Scientist: How does a nanobody hold a site where greasy side chains lie among charged ones, and where any polar group it buries needs a new partner in place of water? The target is peptidase S24 from Methylophilaceae, and both chains are numbered sequentially, without an antibody scheme.

Target: MKNDNRKITTRKPGSGRKVGSGTFREETSVIRVPNSQKPVIIDFLESYAKKQRQAEQKDNLDAVDEFSEPVLGLPSLSLPLYQSKVPAGLPAPADNDVEEQIDMYEYLIRDGNDTFFITIQGESMIEAGLMPGDKAIVVKGKQASLGDIVLAMIDGEFTVKTLSKQPNGLPKLLPENSSGKYAPILITKQMEFEITGVVTGSFRRFK

Starting nanobody: DVQLVESGGGLVQPGGSLRLSCAASESLSIFNSMAWYRQGPGEQRELVAVIFSTGKIKYADSVKGRFTISRDNAKNMVYLLMSNLRPEDTAVYYCNRLFDSPWGQGTQVTVSS

The predicted pose of the binder on its target:
């Protein structure tokens, strides 16, 4: 017997959209609330949904740390760049011919006013050459292109990933780690999302 | 490099309304979030409203329900509609990308009887 009053009842009482339809990833129901309290309840449910998204993404969001800016106005320090390659694992004499002089600050930092550093945490980008403890060079305000490594903010937390796009046009953030430990992050309209800058380089000290 | 210019400030009586505009010198990326900030006399600059690249909007508690942020990507414009203005809203208002610098000149809003 097909007397499906469930559909009629479900759509009639408390009809209108559920707060964050599909946002909570669990079964929901409708309730009647006083109109004066709707803003408070909506704010609570938005905060709840944000916490659930943060918990789900915790293993995918490598933390970044130690935001810093380059010192401006430093004297130039030119260092030789030799034309011969030094093979790893084999001794070879250095070529005495210098191809050029480089200043590592100028080489790495093209616009100091728009550039800052972060410290990489975690391993989600190891196949892009970003290891835990590395300093990444971030240029803010640069327009990001698909395929760029970006510093992104998601719901107040920062992460470094490769920028891609979903079929629906919303951003998709890709890890560069084939271990299966990290999953792509699909940005939704409910998320607080910002591309803070483009990662243009990195550096690492061994000693 | 995108330049942002604020306008639409002025002197208004309490309870009045103003609409601030922010013009970008070139197209803003669909990935940019835009924000309005303000700095009152002797105060630190504070975030007033943000419109995220996803379209999600947040307001400071002090302006919630009175201010409305919007953007028009086709015109490279960001707006702040201020209603029911109070003397405490007196400040220089700045538009910027979220977490960005440097700052423009801003636009002065003065709420006085």
């Amino acid at each position: 017997m097909k007397n499906d009053n469930r559909k009629i009842t479900t759509r009639k009482p408390g009809s209108g959209r559920k707060v964050g339809s599909g946002t909570f990833r669990e079964e929901t129901s409708v309730i009647r609330v006083p109109n004066s309290q709707k803003p408070v309840i909506i704010d609570f449910l938005e905060s709840y949904a944000k916490k659930q998204r943060q918990a789900e993404q915790k293993d995918n969001l490598d933390a970044v740390d130690e935001f810093s800016e380059p010192v401006l106005g430093l004297p130039s320090l030119s260092l030789p760049l030799y034309q011969s390659k030094v093979p790893a694992g084999l001794p070879a004499p250095a070529d005495n011919d210098v191809e050029e002089q480089i200043d590592m600050y100028e080489y790495l930092i093209r616009d100091g006013n728009d550039t800052f550093f972060i410290t990489i945490q975690g391993e989600s980008m190891i196949e892009a050459g970003l290891m835990p403890g590395d300093k990444a060079i971030v240029v803010k305000g640069k327009q990001a292109s698909l395929g760029d490594i970006v510093l992104a903010m998601i719901d107040g937390e920062f992460t470094v990933k490769t920028l891609s796009k979903q079929p629906n046009g919303l951003p998709k953030l890709l890890p560069e780690n084939s271990s299966g430990k990290y999953a792509p992050i699909l940005i939704t309209k409910q998320m607080e999302f910002e591309i803070t800058g483009v990662v243009t380089g990195s550096f690492r000290r061994f000693k | 490099d995108v330049q942002l210019v604020e306008s639409g400030g002025g002197l208004v009586q309490p309870g009045g309304s103003l609409r601030l505009s922010c013009a970008a010198s070139e197209s803003l990326s669909i990935f940019n979030s835009m924000a309005w900030y303000r700095q009152g006399p002797g105060e630190q600059r504070e975030l007033v409203a943000v419109i995220f690249s996803t379209g999600k909007i947040k307001y400071a508690d002090s302006v919630k329900g009175r201010f409305t942020i919007s953007r028009d990507n086709a015109k490279n414009m960001v707006y702040l509609l201020m209603s029911n203005l109070r003397p405490e809203d007196t400040a220089v208002y700045y538009c910027n990308r979220l977490f960005d610098s440097p700052w423009g000149q801003g636009t002065q809003v003065t709420v006085s009887s």

Colleague: All the structures and effects here come from computation, not experiment. Each mutant is compared with the parent sequence, meaning the best design so far.

Scientist: Is the nanobody's S33W with F99L a gain or a loss for binding?

Colleague: A large predicted loss, with no reliable bound structure. In the parent, S33 in CDR1 hydrogen-bonds to the target's E194 and F193 backbone, while F99 in CDR3 rests against its F158. Tryptophan may crowd that polar spot, but either substitution could be responsible.

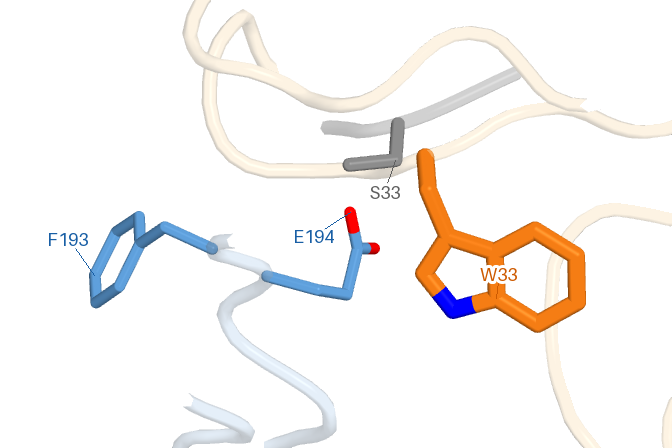
S33W near the target's F193 and E194, with the old side chain gray, the new one orange and target residues blue. Throughout, dashed lines are the polar contacts of just the one model drawn; the text goes by what most predictions agree on, which may be fewer bonds.

Scientist: Does L98I with F99A reduce affinity?

Colleague: Yes, predicted affinity falls sharply, and the placement is again uncertain. The parent's L98 only grazes the target's M153 and E194. Alanine removes the ring that meets the target's F158, a plausible cause, though the two effects can't be separated.

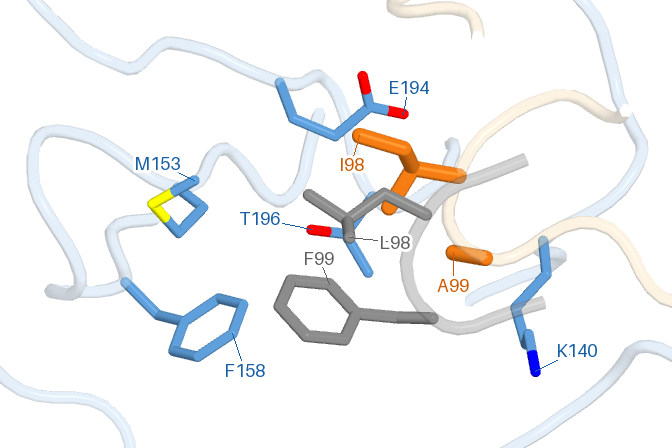
F99A and L98I near the target's M153, F158 and E194.

Scientist: Could T54V, in CDR2, cost the nanobody some grip?

Colleague: No, the modelled grip stays about the same, so the parent stands. Threonine hydrogen-bonds to the backbone of the target's M191. Valine, similar in shape but nonpolar, keeps the contact with K189 and adds the target's L170, P171, I187 and F193. That packing seems to offset the lost bond.

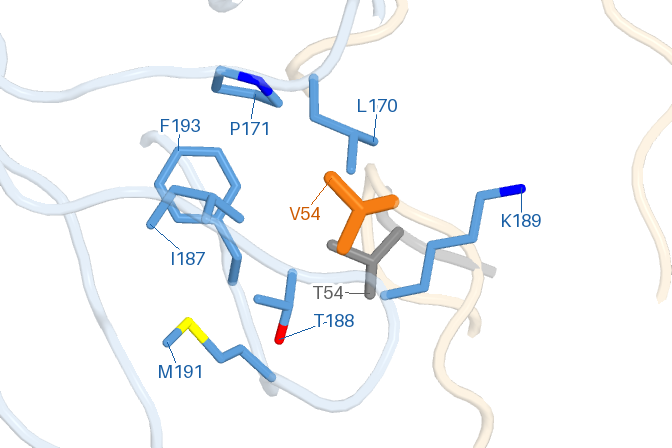
T54V among the target's P171, I187, K189, M191 and F193.

Scientist: Where does K56L with R97L leave binding?

Colleague: At a predicted loss. In CDR2, position 56 still touches the target's E192 but forfeits its salt bridge to E46. In CDR3, position 97 stays against the target's G141 but no longer hydrogen-bonds to its backbone. Leucine can supply neither polar interaction, and either absence might matter.

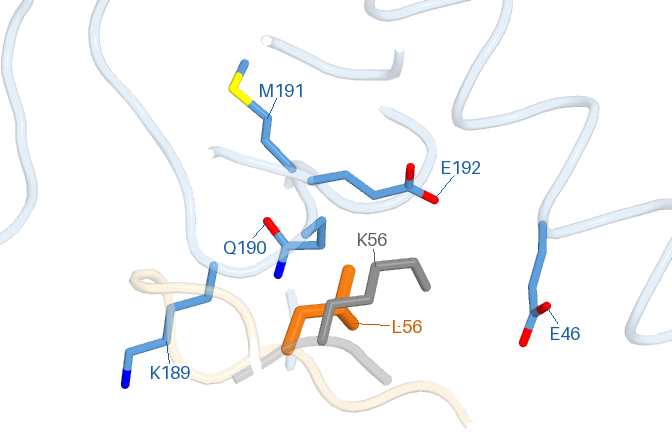
K56L near the target's E46 and E192.

Scientist: Does N32K with F99I lower affinity?

Colleague: Yes, it is expected to drop. Asparagine and lysine at 32 both merely brush the target's E194. Isoleucine at 99 meets the target's E194 and T196 instead of F158, and the nanobody's S33 loses its packing against E194. The ring may matter, but this is another paired change.

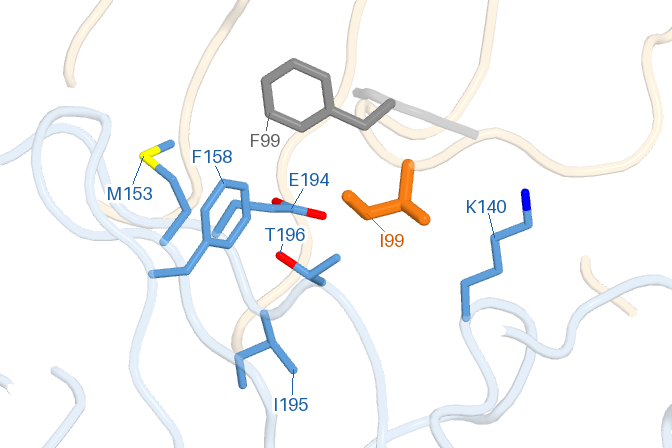
F99I near the target's F158, E194 and T196.

Scientist: Could D100P with S101K loosen the hold?

Colleague: No, the modelled hold tightens, and this becomes the parent. Proline, like aspartate, scarcely reaches the target's K140. Lysine trades serine's hydrogen bond to K140 for a salt bridge with the target's D114 and packing on K140 and G141. The nanobody's R97 also gains bonds to the target's E194 and I195 backbone. Proline might stiffen CDR3 helpfully, but the credit belongs to the pair.

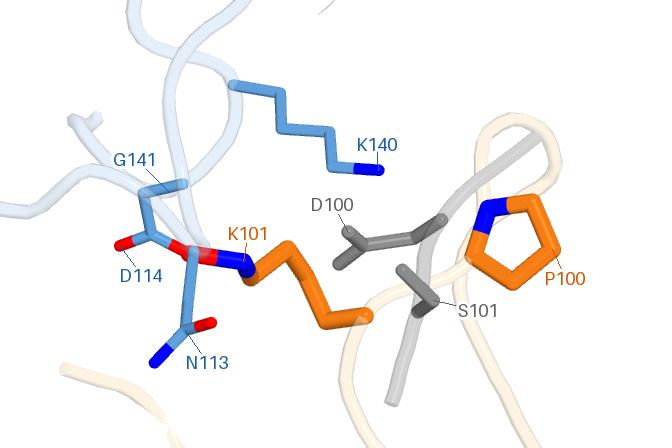
S101K and D100P near the target's D114, K140 and G141.

Scientist: Would you call F31Y, in CDR1, a gain or a loss?

Colleague: A predicted gain, so it carries forward. Both rings lie against the target's hydrophobic L163, P171 and I195, with a backbone hydrogen bond to I195. Tyrosine drops a contact with the target's L146 and shows no new bond, so the contacts don't explain the improvement.

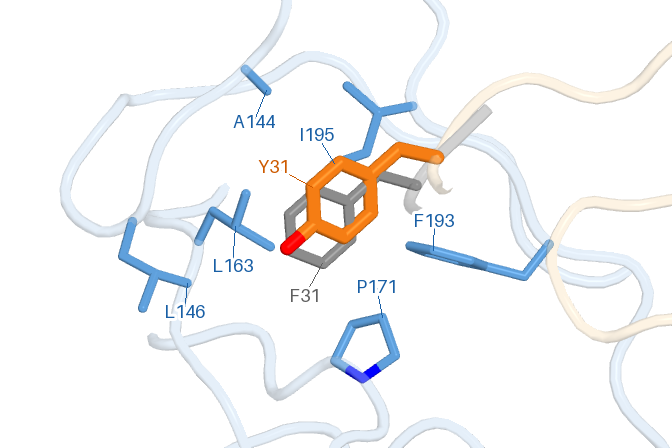
F31Y beside the target's L146, L163, P171 and I195.

Scientist: Does S27R with Y31E weaken binding?

Colleague: Yes, greatly in the prediction, and no dependable complex emerges. The parent's S27 makes a backbone hydrogen bond to the target's Q143. Glutamate at 31 would put a charge on the greasy patch the ring covers, which is probably costly, although the arginine may contribute.

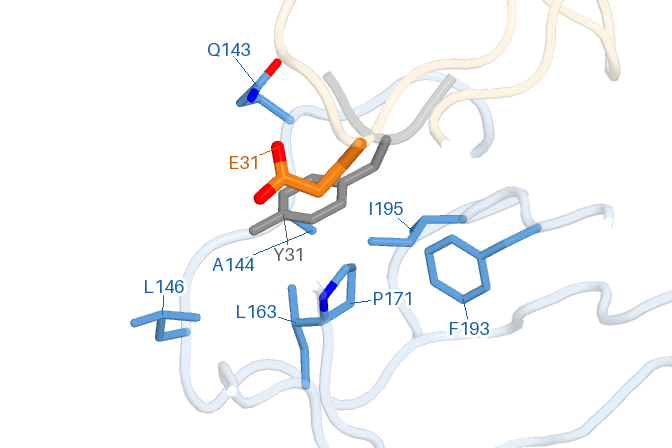
Y31E near the target's L163, P171 and I195.

Scientist: Could N32Y with K101G cost some grip?

Colleague: No, the computed grip improves, giving a new parent. Tyrosine keeps asparagine's light touch on the target's E194 and I195 and extends it to K140 and G141. Glycine gives up the salt bridge to the target's D114, which therefore seems dispensable. Such faint contacts don't reveal why the pair helps.

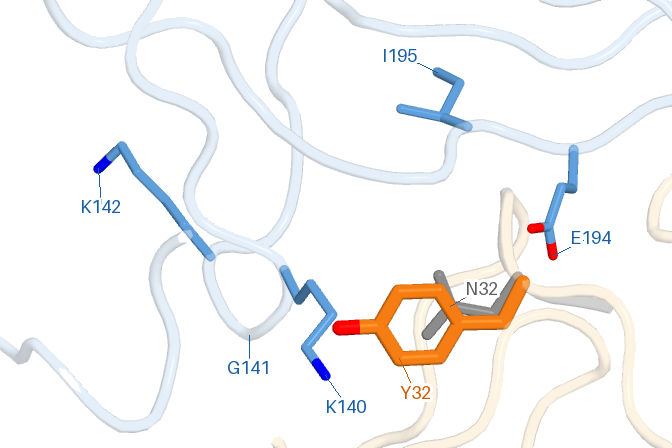
N32Y near the target's K140, G141, E194 and I195.

Scientist: Is F52H with S53K, both in CDR2, a gain or a loss?

Colleague: A heavy predicted loss, without a trustworthy binding position. The parent's F52 lies against the target's M153 and E192, and its S53 hydrogen-bonds to the backbone of the target's F193. Histidine is more polar and lysine much longer, so either could upset this stretch.

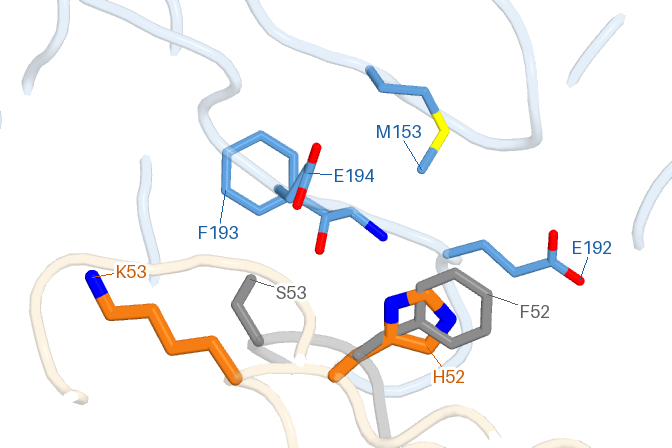
F52H and S53K, overlaid on the parent's pose, near the target's M153, E192 and F193.

Scientist: Does S53F alone reduce affinity?

Colleague: Yes, predicted affinity decreases. The backbone-to-backbone bond with the target's F193 survives, but the bond from serine's hydroxyl goes. The ring packs against the target's P171 and F193, and the nanobody's Y31 reaches its A144, yet these additions apparently don't compensate.

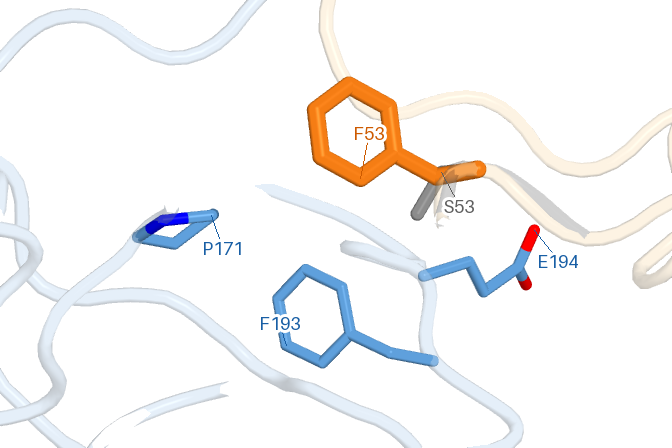
S53F beside the target's P171 and F193.

Scientist: Could S53T weaken the hold?

Colleague: Yes, it loosens in the model. Threonine keeps both bonds to the target's F193 and presses against F193 and E194. However, the nanobody's T54 loses its contact with F193, and its D61 comes near the target's like-charged D43. A hydroxyl isn't enough, then, and I infer that anything larger than serine fits poorly.

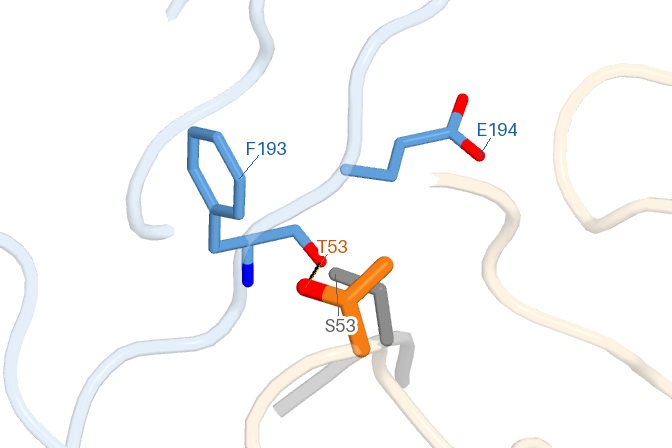
S53T beside the target's F193 and E194.

Scientist: How does the reversion Y31F affect binding?

Colleague: It is a large predicted loss. Phenylalanine still covers the target's L163, P171 and I195, but the backbone bond to I195 disappears. The nanobody's T54 loses the target's F193, and its K56 nears the target's positive R53, though its R97 gains a salt bridge to E194. Phenylalanine makes that backbone bond in an earlier parent, so tyrosine's advantage may lie in subtle positioning.

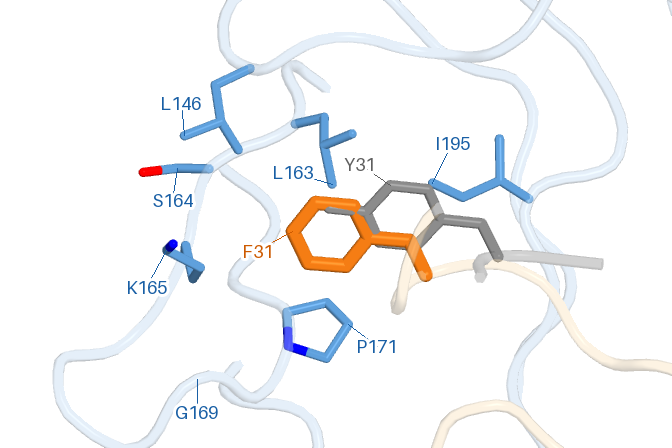
Y31F near the target's L163, P171 and I195.

Scientist: Does S29L with R97Y lower affinity?

Colleague: Yes, the prediction is weaker. Leucine in CDR1 extends serine's contact with the target's Q143 to G141 and K142. But the parent's R97 hydrogen-bonds to the backbone of the target's K140, I195 and T196, whereas tyrosine just skims G141. The nanobody's F99 also leaves the target's F158. These losses probably outweigh the new contacts, including those from the nanobody's Y32.

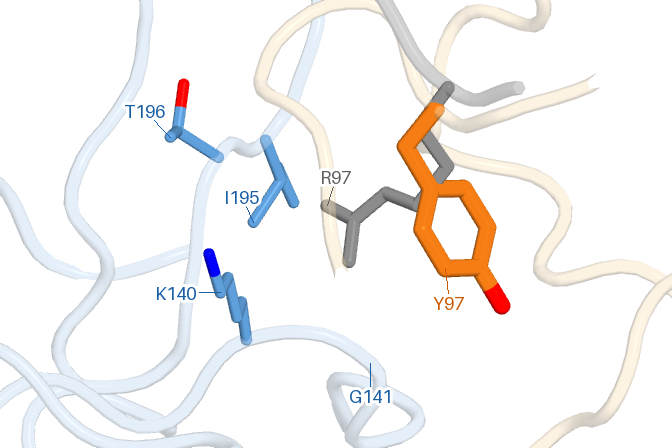
R97Y near the target's K140, G141, I195 and T196.

Scientist: Could F52N cost the nanobody its grip?

Colleague: Yes, the modelled grip is far weaker, with no convincing docked arrangement. This substitution stands alone, so it isolates position 52. A small polar amide presumably can't replace the broad ring lying against the target's M153 and E192.

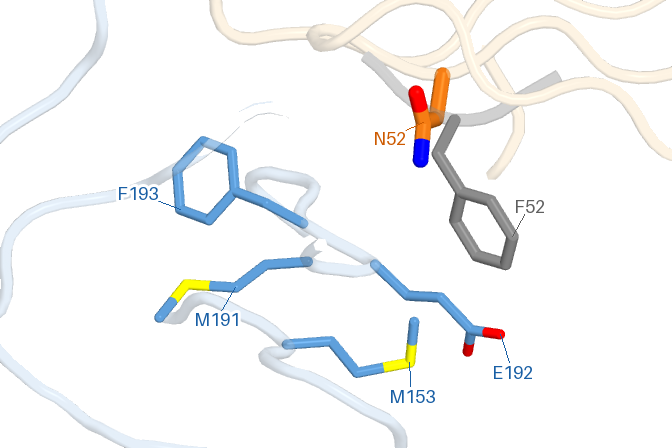
F52N near the target's M153 and E192.

Scientist: Is Y31N with R97K a gain or a loss?

Colleague: A large predicted loss, and the nanobody shifts. Asparagine abandons the hydrophobic patch and hydrogen-bonds to the backbone of the target's A144. Lysine keeps only the bond to the target's K140, perhaps because its amine can't span several acceptors as arginine's guanidinium can. The nanobody's S53 also loses its backbone-to-backbone bond with the target's F193. Neither substitution can be blamed alone.

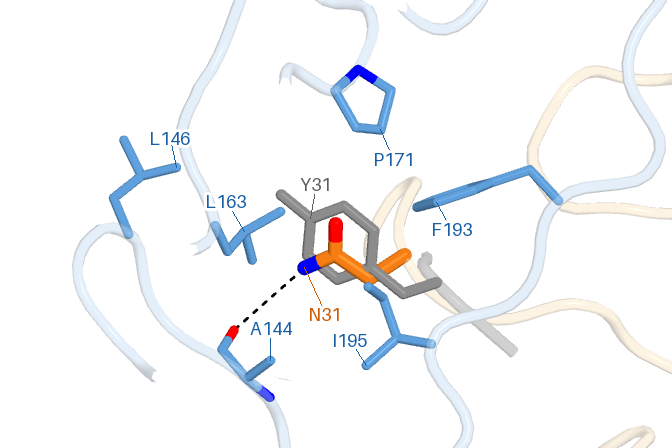
Y31N near the target's A144, L163, P171 and I195.

Scientist: Which design comes out best overall?

Colleague: The one carrying F31Y, N32Y, D100P and S101G relative to the start. It is predicted to bind far better, with a confidently modelled interface.

Final nanobody: DVQLVESGGGLVQPGGSLRLSCAASESLSIYYSMAWYRQGPGEQRELVAVIFSTGKIKYADSVKGRFTISRDNAKNMVYLLMSNLRPEDTAVYYCNRLFPGPWGQGTQVTVSS

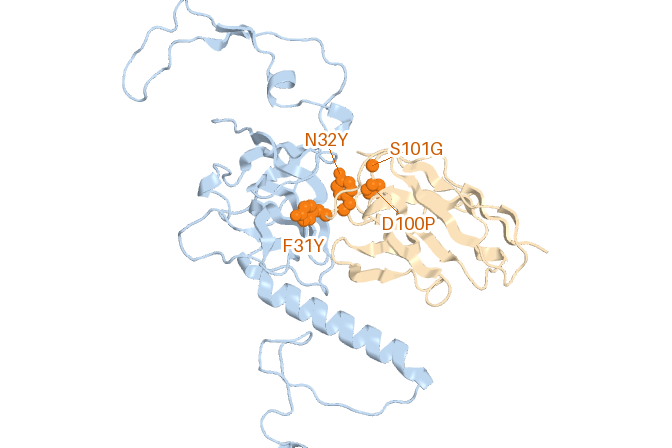
The final complex, with the target pale blue, the nanobody pale orange and side chains that differ from the start as orange spheres.

Scientist: So what does this target want from a binder?

Colleague: The predictions favor aromatic rings on its hydrophobic patches and hydrogen bonds to its backbone. On the nanobody, that means tyrosine at 31 against the target's L163, P171 and I195, and phenylalanine at 52 against its M153. Phenylalanine at 99, against the target's F67, F116 and F158, also looks valuable, though it is only ever replaced alongside another residue.

Between the rings, they favor serine at 53 and probably 33, bonding to the target's F193 and E194, and arginine at 97, reaching the backbone of its K140, I195 and T196. The evidence for 33 and 97 also comes from paired changes. Position 54 accepts threonine or valine, while Y32, P100 and G101 are supported only in combination. The things to avoid are extra bulk at 53, small polar or charged replacements for the rings, and trading backbone hydrogen bonds at 53 or 97 for more packing.